Substitutions in a nanobody against an Hpt domain-containing protein

The starting design is a 116-residue nanobody (VHH), modeled against an Hpt domain-containing protein from Arthrobacter pityocampae. All structures are computed, and every verdict on binding is a prediction drawn from a modeled interface, not a measurement.

Target: MPPNADPDLPLLDLTVLGDLERQLGEPGPARAFVRDYIAAFGDRYLRLERSITDQDPAAALEAVLSLRSSSIMVGAERLAALASALGTAVSSASPGSARRALPELERCGLATIGKLETLYLDPV

Starting nanobody: EVQLVESGGGLVQAGGSLRLFCAASGFTSNTYMMAWLRQAPGKRREWVALIVYDDFIDYADSVKDRFTISRDNAKNTVSLQMNSLKPEDTAIYFCARWDLGGRPLWGQGTQVTVSS

A model of the two together, with the target as the first chain:
Amino acid sequence: MPPNADPDLPLLDLTVLGDLERQLGEPGPARAFVRDYIAAFGDRYLRLERSITDQDPAAALEAVLSLRSSSIMVGAERLAALASALGTAVSSASPGSARRALPELERCGLATIGKLETLYLDPV
Amino acid sequence: EVQLVESGGGLVQAGGSLRLFCAASGFTSNTYMMAWLRQAPGKRREWVALIVYDDFIDYADSVKDRFTISRDNAKNTVSLQMNSLKPEDTAIYFCARWDLGGRPLWGQGTQVTVSS
């Protein structure tokens, strides 16, 4: 059983993106990265799901590290934690645990995307 | 322990080309974002190019189509190919890297001077 994400972790920490904007000196590149993150999530998830289903641990680890890295950079703390747990399951050659973790990771990713759209890209 | 070292700067004539390198050492992961930024005399530091793990790349409008960012993870380097250089590209160029902690590490910078 892979470790579950801490339920007290926020879905999204917007201070991460605020810091990124300040460090880059303008909001444009951070916003472009977030738009790309949202657009790429489906393909990243499908690649991960396929690699686990095909029992390809090298591809699965690559896919989960990509998801984890990009999630950290947008402040998606809960999704990053789920990706870390899945990476551990993949590295431990526990394919049943890895497969069982996919539905929660997908739900969290879709929720994260929704928050990025409504709270960061197009706040009311 | 961790370091970023820029190299490849120098003096070049307008219309010329230069290639900058950012060598990383002491890092334990390839999960990162890197950027090139520049600061011209009397101006604020400005973003130039961005590369994220897994191939997202973006450029500032002022350098688009002239500059190309690329990386070689086997050598732990990121480079910036700068073509069709203009005097307004004169600046100190910095690389910055964001790892898992979310706080960037900066290099010391390398000078690029474009003469007319």

Numbering runs sequentially along each chain, without an antibody scheme. The nanobody sits on a mostly helical surface. Its CDR1 reaches target Leu20, Ser69 and Met73, while CDR2 covers target Ala32, Phe33, Asp36 and Ser66 and forms a salt bridge with target Arg44. CDR3 meets target Leu20, Gln23, Leu24 and Ile72, and the framework rests against target Leu24, Glu26 and Pro29. Each round alters the best design so far and is compared with it.

Round 1. Tyr53→Phe/Phe56→Met/Pro104→Ala changes two CDR2 residues and one in CDR3. Tyr53 lies against target Ser66, Phe56 against target Ala32, Phe33 and Asp36, and Pro104 against target Gln23. The combination is expected to hurt binding badly. No reliable pose emerges, and the blame cannot be divided among the three.

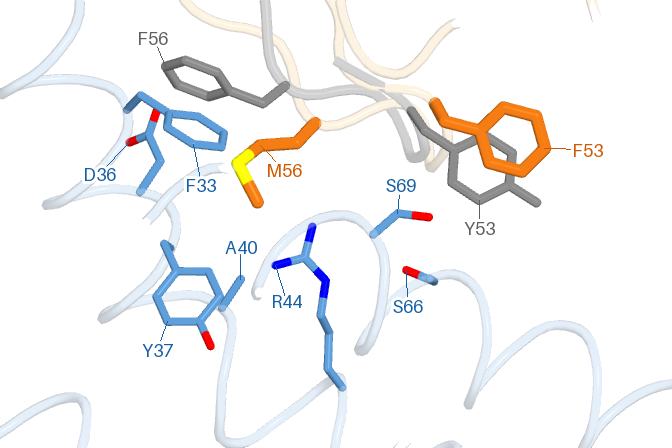
Phe56→Met and Tyr53→Phe near target Phe33, Asp36 and Ser66, with old side chains gray, new ones orange and target residues blue. Throughout, dashed lines are the polar contacts of just the one model drawn; only those that persist from model to model count as bonds in the text.

Round 2. Tyr32→Asn/Phe56→Glu/Asp99→Leu replaces the same Phe56, plus CDR1 and CDR3 residues that have no steady target contact. This is expected to hurt greatly, and the model finds no convincing placement. A carboxylate beside target Asp36 may be repelled, though the other substitutions could also matter.

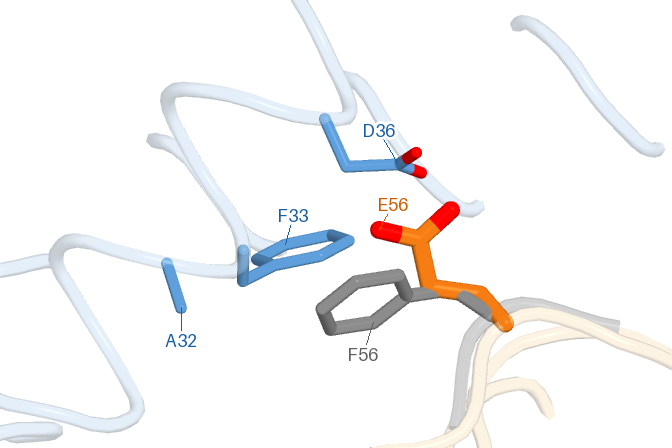
Phe56→Glu, overlaid on the earlier pose, with target Ala32, Phe33 and Asp36.

Round 3. Phe56→Leu alone exchanges the ring lying on target Ala32, Phe33 and Asp36 for a branched side chain. It is expected to hurt severely, leaving the pose uncertain. Leucine is also hydrophobic, so this patch probably needs the size or flat face of the ring.

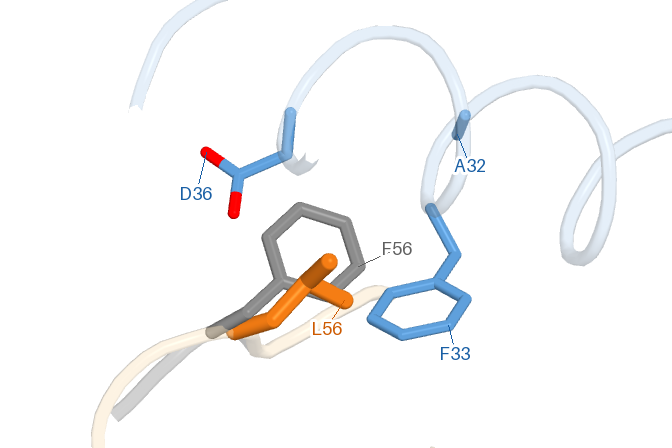
Phe56→Leu, overlaid on the earlier pose, with target Ala32, Phe33 and Asp36.

Round 4. Asp58→Trp enlarges a CDR2 residue that only grazes target Pro29 and Ala32. The substitution is expected to hurt a great deal. With no dependable pose the cause is unclear, but the indole may be too bulky for this spot.

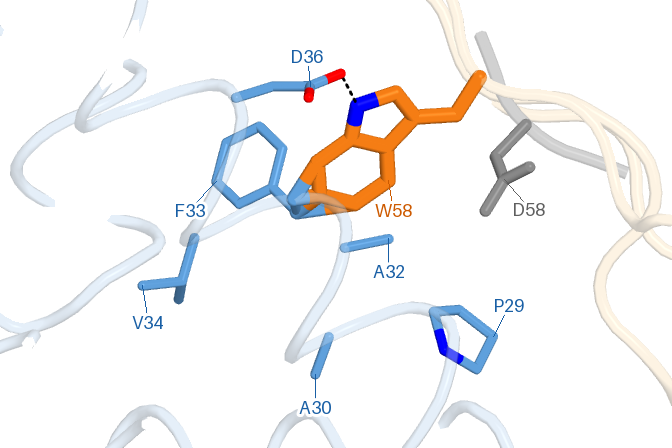
Asp58→Trp near target Pro29, Ala32 and Phe33.

Round 5. Gly102→Pro replaces a CDR3 glycine in faint contact with target Gln23. It is expected to help, and the variant becomes the best design so far. Pro102 only brushes target Val16, Gln23 and Ile72, and binder Leu100 loses its packing on Ile72. These contacts do not explain the gain; proline may instead stiffen the loop in a useful shape.

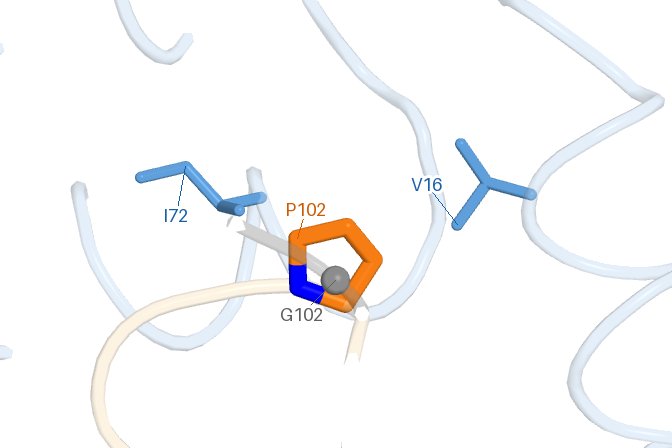
Gly102→Pro with target Val16 and Ile72.

Round 6. Leu50→Arg/Phe56→Met alters two CDR2 residues, the first resting on target Pro29 and the second now on target Ala32 and Asp36. The pair is expected to hurt heavily, and no trustworthy pose results. Burying a charge against proline could be costly, but losing the Phe56 ring might suffice.

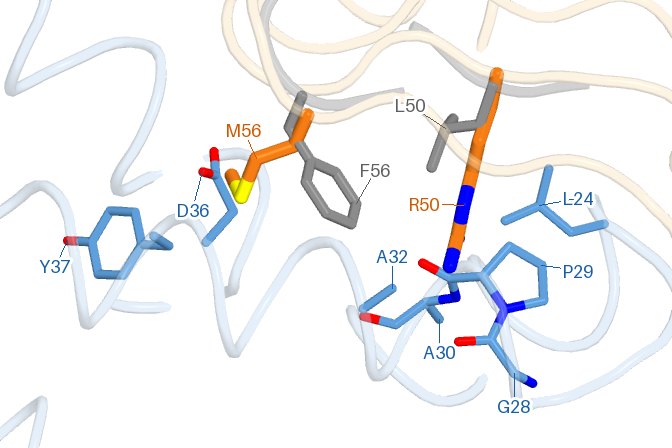
Leu50→Arg and Phe56→Met, overlaid on the earlier pose, with target Pro29, Ala32 and Asp36.

Round 7. Thr31→Glu/Val52→Lys/Phe56→Ser acts on CDR1 and CDR2. Thr31 touches target Ser66 and Ser69, Val52 touches target Phe33, and Phe56 covers target Ala32 and Asp36. Together they are expected to hurt sharply, again without a settled pose. Two nonpolar side chains become charged or polar, which plausibly suits the surface around target Phe33 poorly.

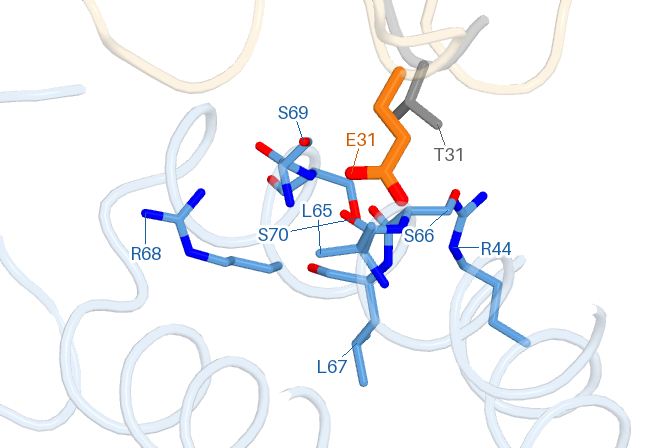
Thr31→Glu, overlaid on the earlier pose, with target Ser66, Arg68 and Ser69.

Round 8. Gly101→Asn/Pro104→Val changes two CDR3 residues: Gly101 skims target Ile72 and Met73, and Pro104 leans on target Gln23. The pair is expected to help and is carried forward. Asn101 makes no steady contact, while Val104 packs against target Gln23 and Leu24 and forms a backbone hydrogen bond to Gln23. The pose shifts, bringing binder Ala35 onto target Pro29 and binder Leu37 onto target Glu26, and binder Arg45 hydrogen-bonds to the target Leu24 backbone. Some packing is lost, including that of binder Phe56 on target Ala32. Valine offers a backbone NH that proline lacks, a possible reason, though neither substitution is tested alone.

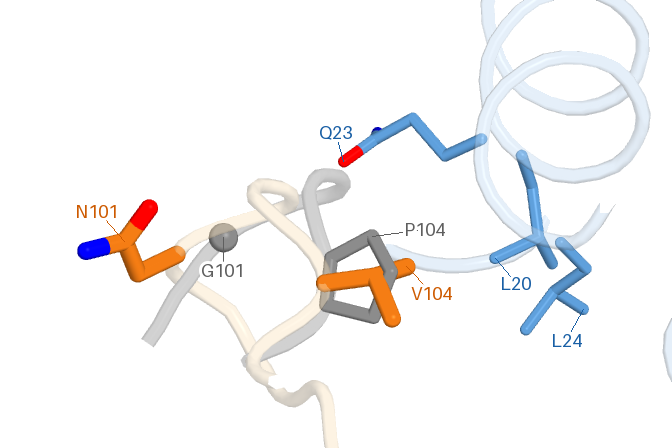
Pro104→Val and Gly101→Asn with target Leu20, Gln23 and Leu24, the old binder overlaid on the new pose.

Round 9. Asp54→Glu/Pro102→Gly/Val104→Lys touches CDR2 and CDR3. Asp54 pairs with target Arg44 while lying near the like-charged target Asp36. Pro102 and Val104 both make backbone hydrogen bonds to target Gln23, and Val104 also contacts target Leu24. The set is expected to hurt considerably. The nanobody docks differently, with Glu54 out of steady contact, Gly102 grazing target Ile38, Ile113 and Glu117, and Lys104 forming salt bridges to target Glu117 and Asp122. These apparently cannot replace the original interface.

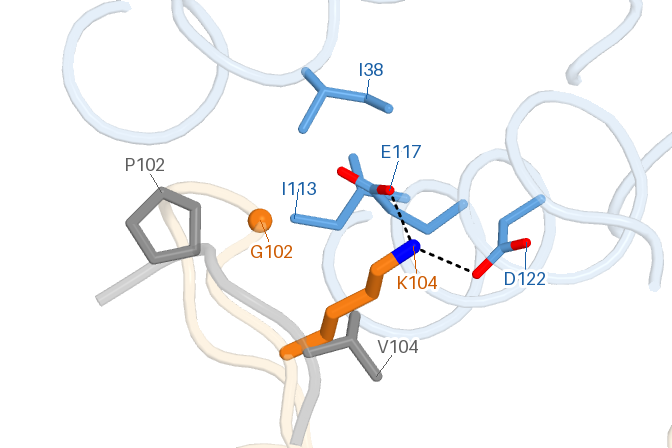
Val104→Lys and Pro102→Gly with target Ile38, Ile113, Glu117 and Asp122, the old binder overlaid on the new pose.

Round 10. Tyr53→Phe/Asp58→Ser/Arg103→Lys comes next. Tyr53 now lies on target Phe33, Ser70 and Met73, Asp58 on target Ala32, and Arg103 just reaches target Gln23. The trio is expected to help, and all three are kept. Phe53 packs against target Ser69, Ser70 and Met73, and binder Leu100 gains contact with Met73. Ser58 only grazes target Ala32, as Lys103 does target Gln23. Shedding a hydroxyl near methionine, or a negative charge near an acidic patch, could each contribute.

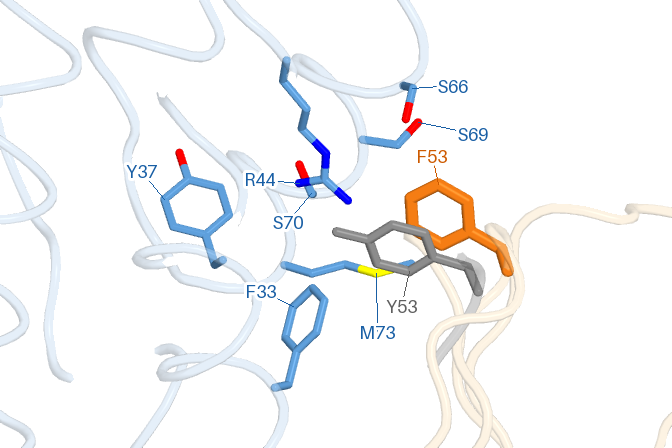
Tyr53→Phe among target Phe33, Ser69, Ser70 and Met73.

Round 11. Asp99→Met/Val104→His replaces a CDR3 residue that brushes target Met73, along with the valine on target Gln23 and Leu24. This is expected to hurt substantially. In a different pose, Met99 has no steady contact and His104 only hydrogen-bonds to target Gln23. The lost packing on target Leu24 may be part of the cost.

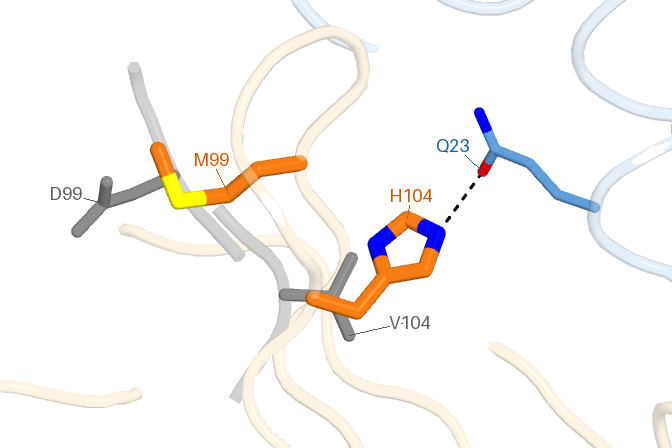
Val104→His and Asp99→Met with target Gln23, the old binder overlaid on the new pose.

Round 12. Phe53→Leu/Leu100→Phe swaps two side chains that both contact target Ser69 and Met73; Phe53 also meets target Ser70, and Leu100 target Ile72. The exchange is expected to hurt badly. Leu53 keeps the same partners, and Phe100 loses only target Ile72. Such modest changes do not explain so large a drop, though shape may matter.

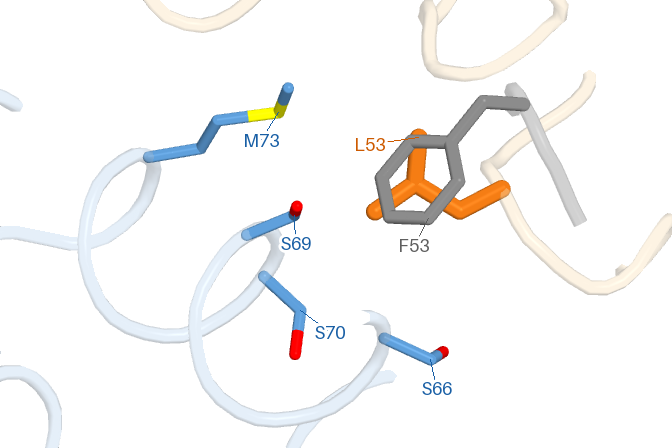
Phe53→Leu with target Ser69, Ser70 and Met73.

Round 13. Trp98→Ala removes the CDR3 indole that lies across target Leu20 and Leu24. On its own, it is expected to hurt severely. Ala98 hardly reaches target Leu20 and Met73, and binder Phe53 loses its contact with Met73. The leucines probably need a large nonpolar partner, and a methyl group leaves a gap.

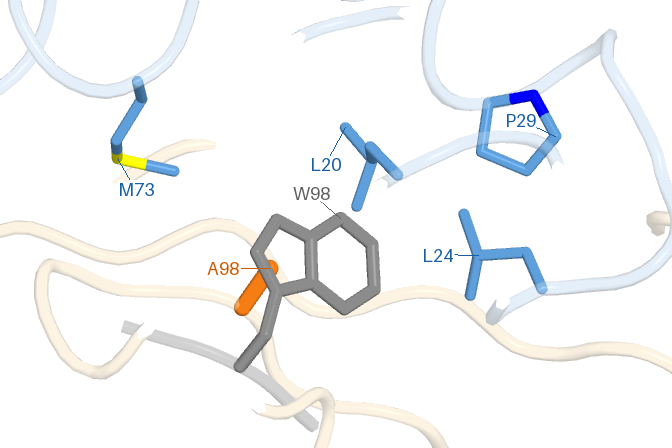
Trp98→Ala with target Leu20, Leu24 and Met73.

Round 14. Phe56→Ser/Val104→Gln puts polar groups in place of the ring on target Asp36 and the valine on target Gln23 and Leu24. The two are expected to hurt greatly. Ser56 hydrogen-bonds to target Asp36, but Gln104 retains only the packing on target Gln23, and binder Pro102 loses its bond to that residue. The new hydrogen bond seems a poor trade for what is lost.

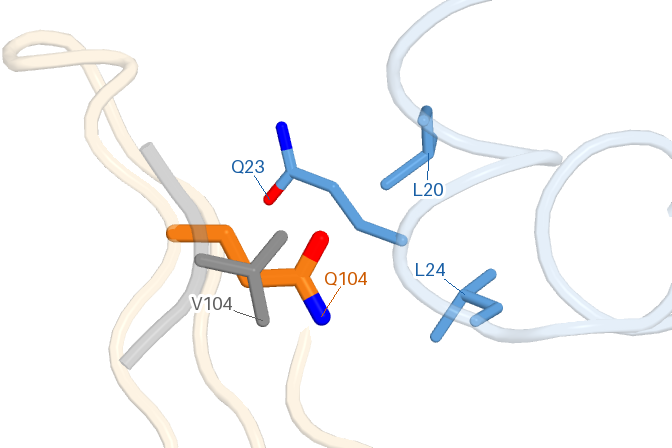
Val104→Gln with target Leu20, Gln23 and Leu24.

Round 15. Phe53→Arg/Val104→Ala replaces the ring on target Ser69, Ser70 and Met73 and shortens the valine on target Gln23 and Leu24. This pair is expected to hurt heavily. The pose shifts, and Arg53 merely skims target Glu62 and Ser66. Ala104 keeps the backbone bond to target Gln23 without the packing, and the binder contacts gained in round 8 at Ala35, Leu37 and Arg45 are lost. That bond alone seems insufficient.

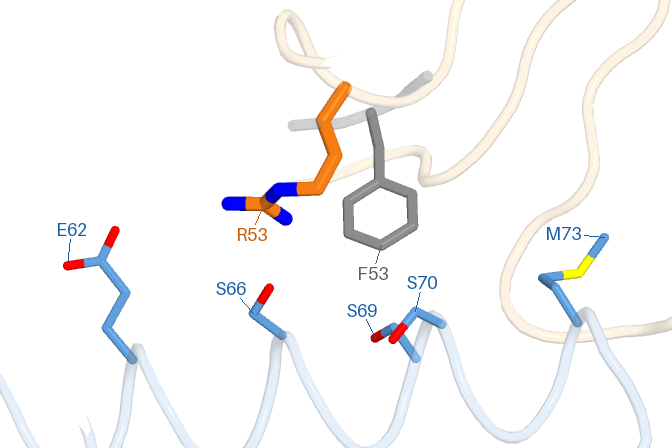
Phe53→Arg with target Glu62, Ser66, Ser70 and Met73.

Round 16. Asp54→Thr neutralizes the CDR2 residue that pairs with target Arg44 and sits close to target Asp36. It is expected to make little difference and is not kept. Thr54 lightly touches both, as well as target Ser66. Losing an attraction and a repulsion together may roughly cancel out.

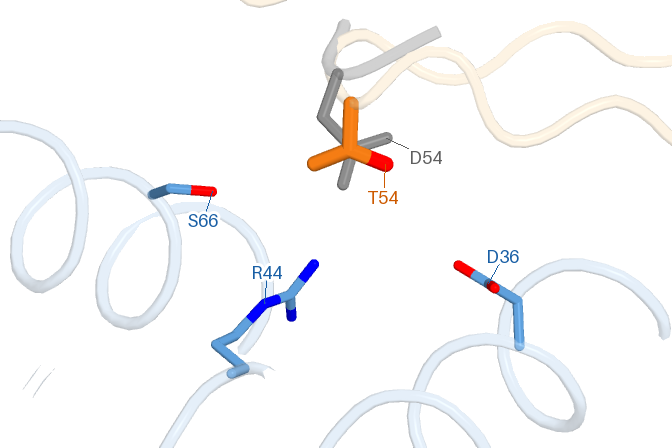
Asp54→Thr with target Asp36, Arg44 and Ser66.

Round 17. Lys103→Glu reverses the charge of a CDR3 residue at the fringe of target Gln23. Predicted binding stays about the same, so lysine remains. Glu103 makes the same faint contact, suggesting that charge matters little here.

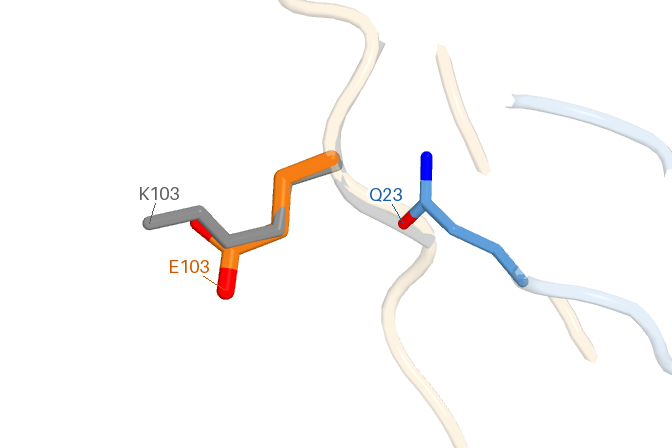
Lys103→Glu beside target Gln23.

The best design overall comes from round 10 and carries Tyr53→Phe/Asp58→Ser/Gly101→Asn/Gly102→Pro/Arg103→Lys/Pro104→Val. Its interface is modeled confidently, and it is predicted to bind far better than the start.

Final nanobody: EVQLVESGGGLVQAGGSLRLFCAASGFTSNTYMMAWLRQAPGKRREWVALIVFDDFISYADSVKDRFTISRDNAKNTVSLQMNSLKPEDTAIYFCARWDLNPKVLWGQGTQVTVSS

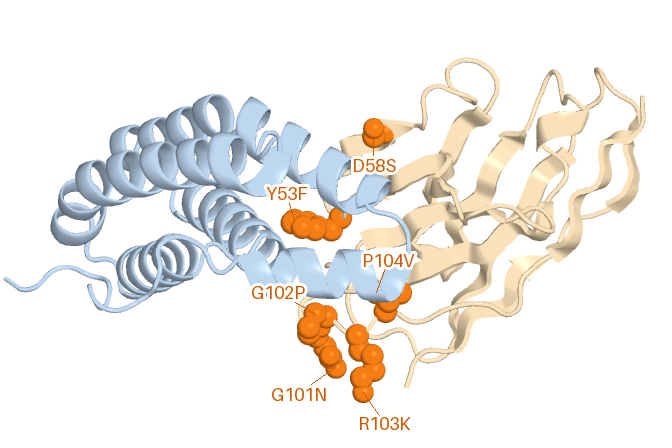
The whole final complex, with the target pale blue, the binder pale orange and side chains that differ from the start as orange spheres.

Against this target, the predictions favor nonpolar packing, most clearly from binder Trp98 over target Leu20 and Leu24 and binder Phe56 against the helix bearing target Asp36. In CDR3 they favor proline at 102 and, on evidence from combined substitutions, valine at 104, both making backbone hydrogen bonds to target Gln23. The favored design also sets binder Phe53 and Leu100 against target Ser69 and Met73, and binder Leu50 and Val52 against target Phe33, although none of these is tested alone.

Binder position 54 tolerates losing its salt bridge to threonine, and position 103 accepts either charge. The predictions argue against giving up the rings at 56 and 98 or placing tryptophan at 58. Less certainly, they disfavor charged residues at 50, 52 and 53, and polar or smaller side chains at 104.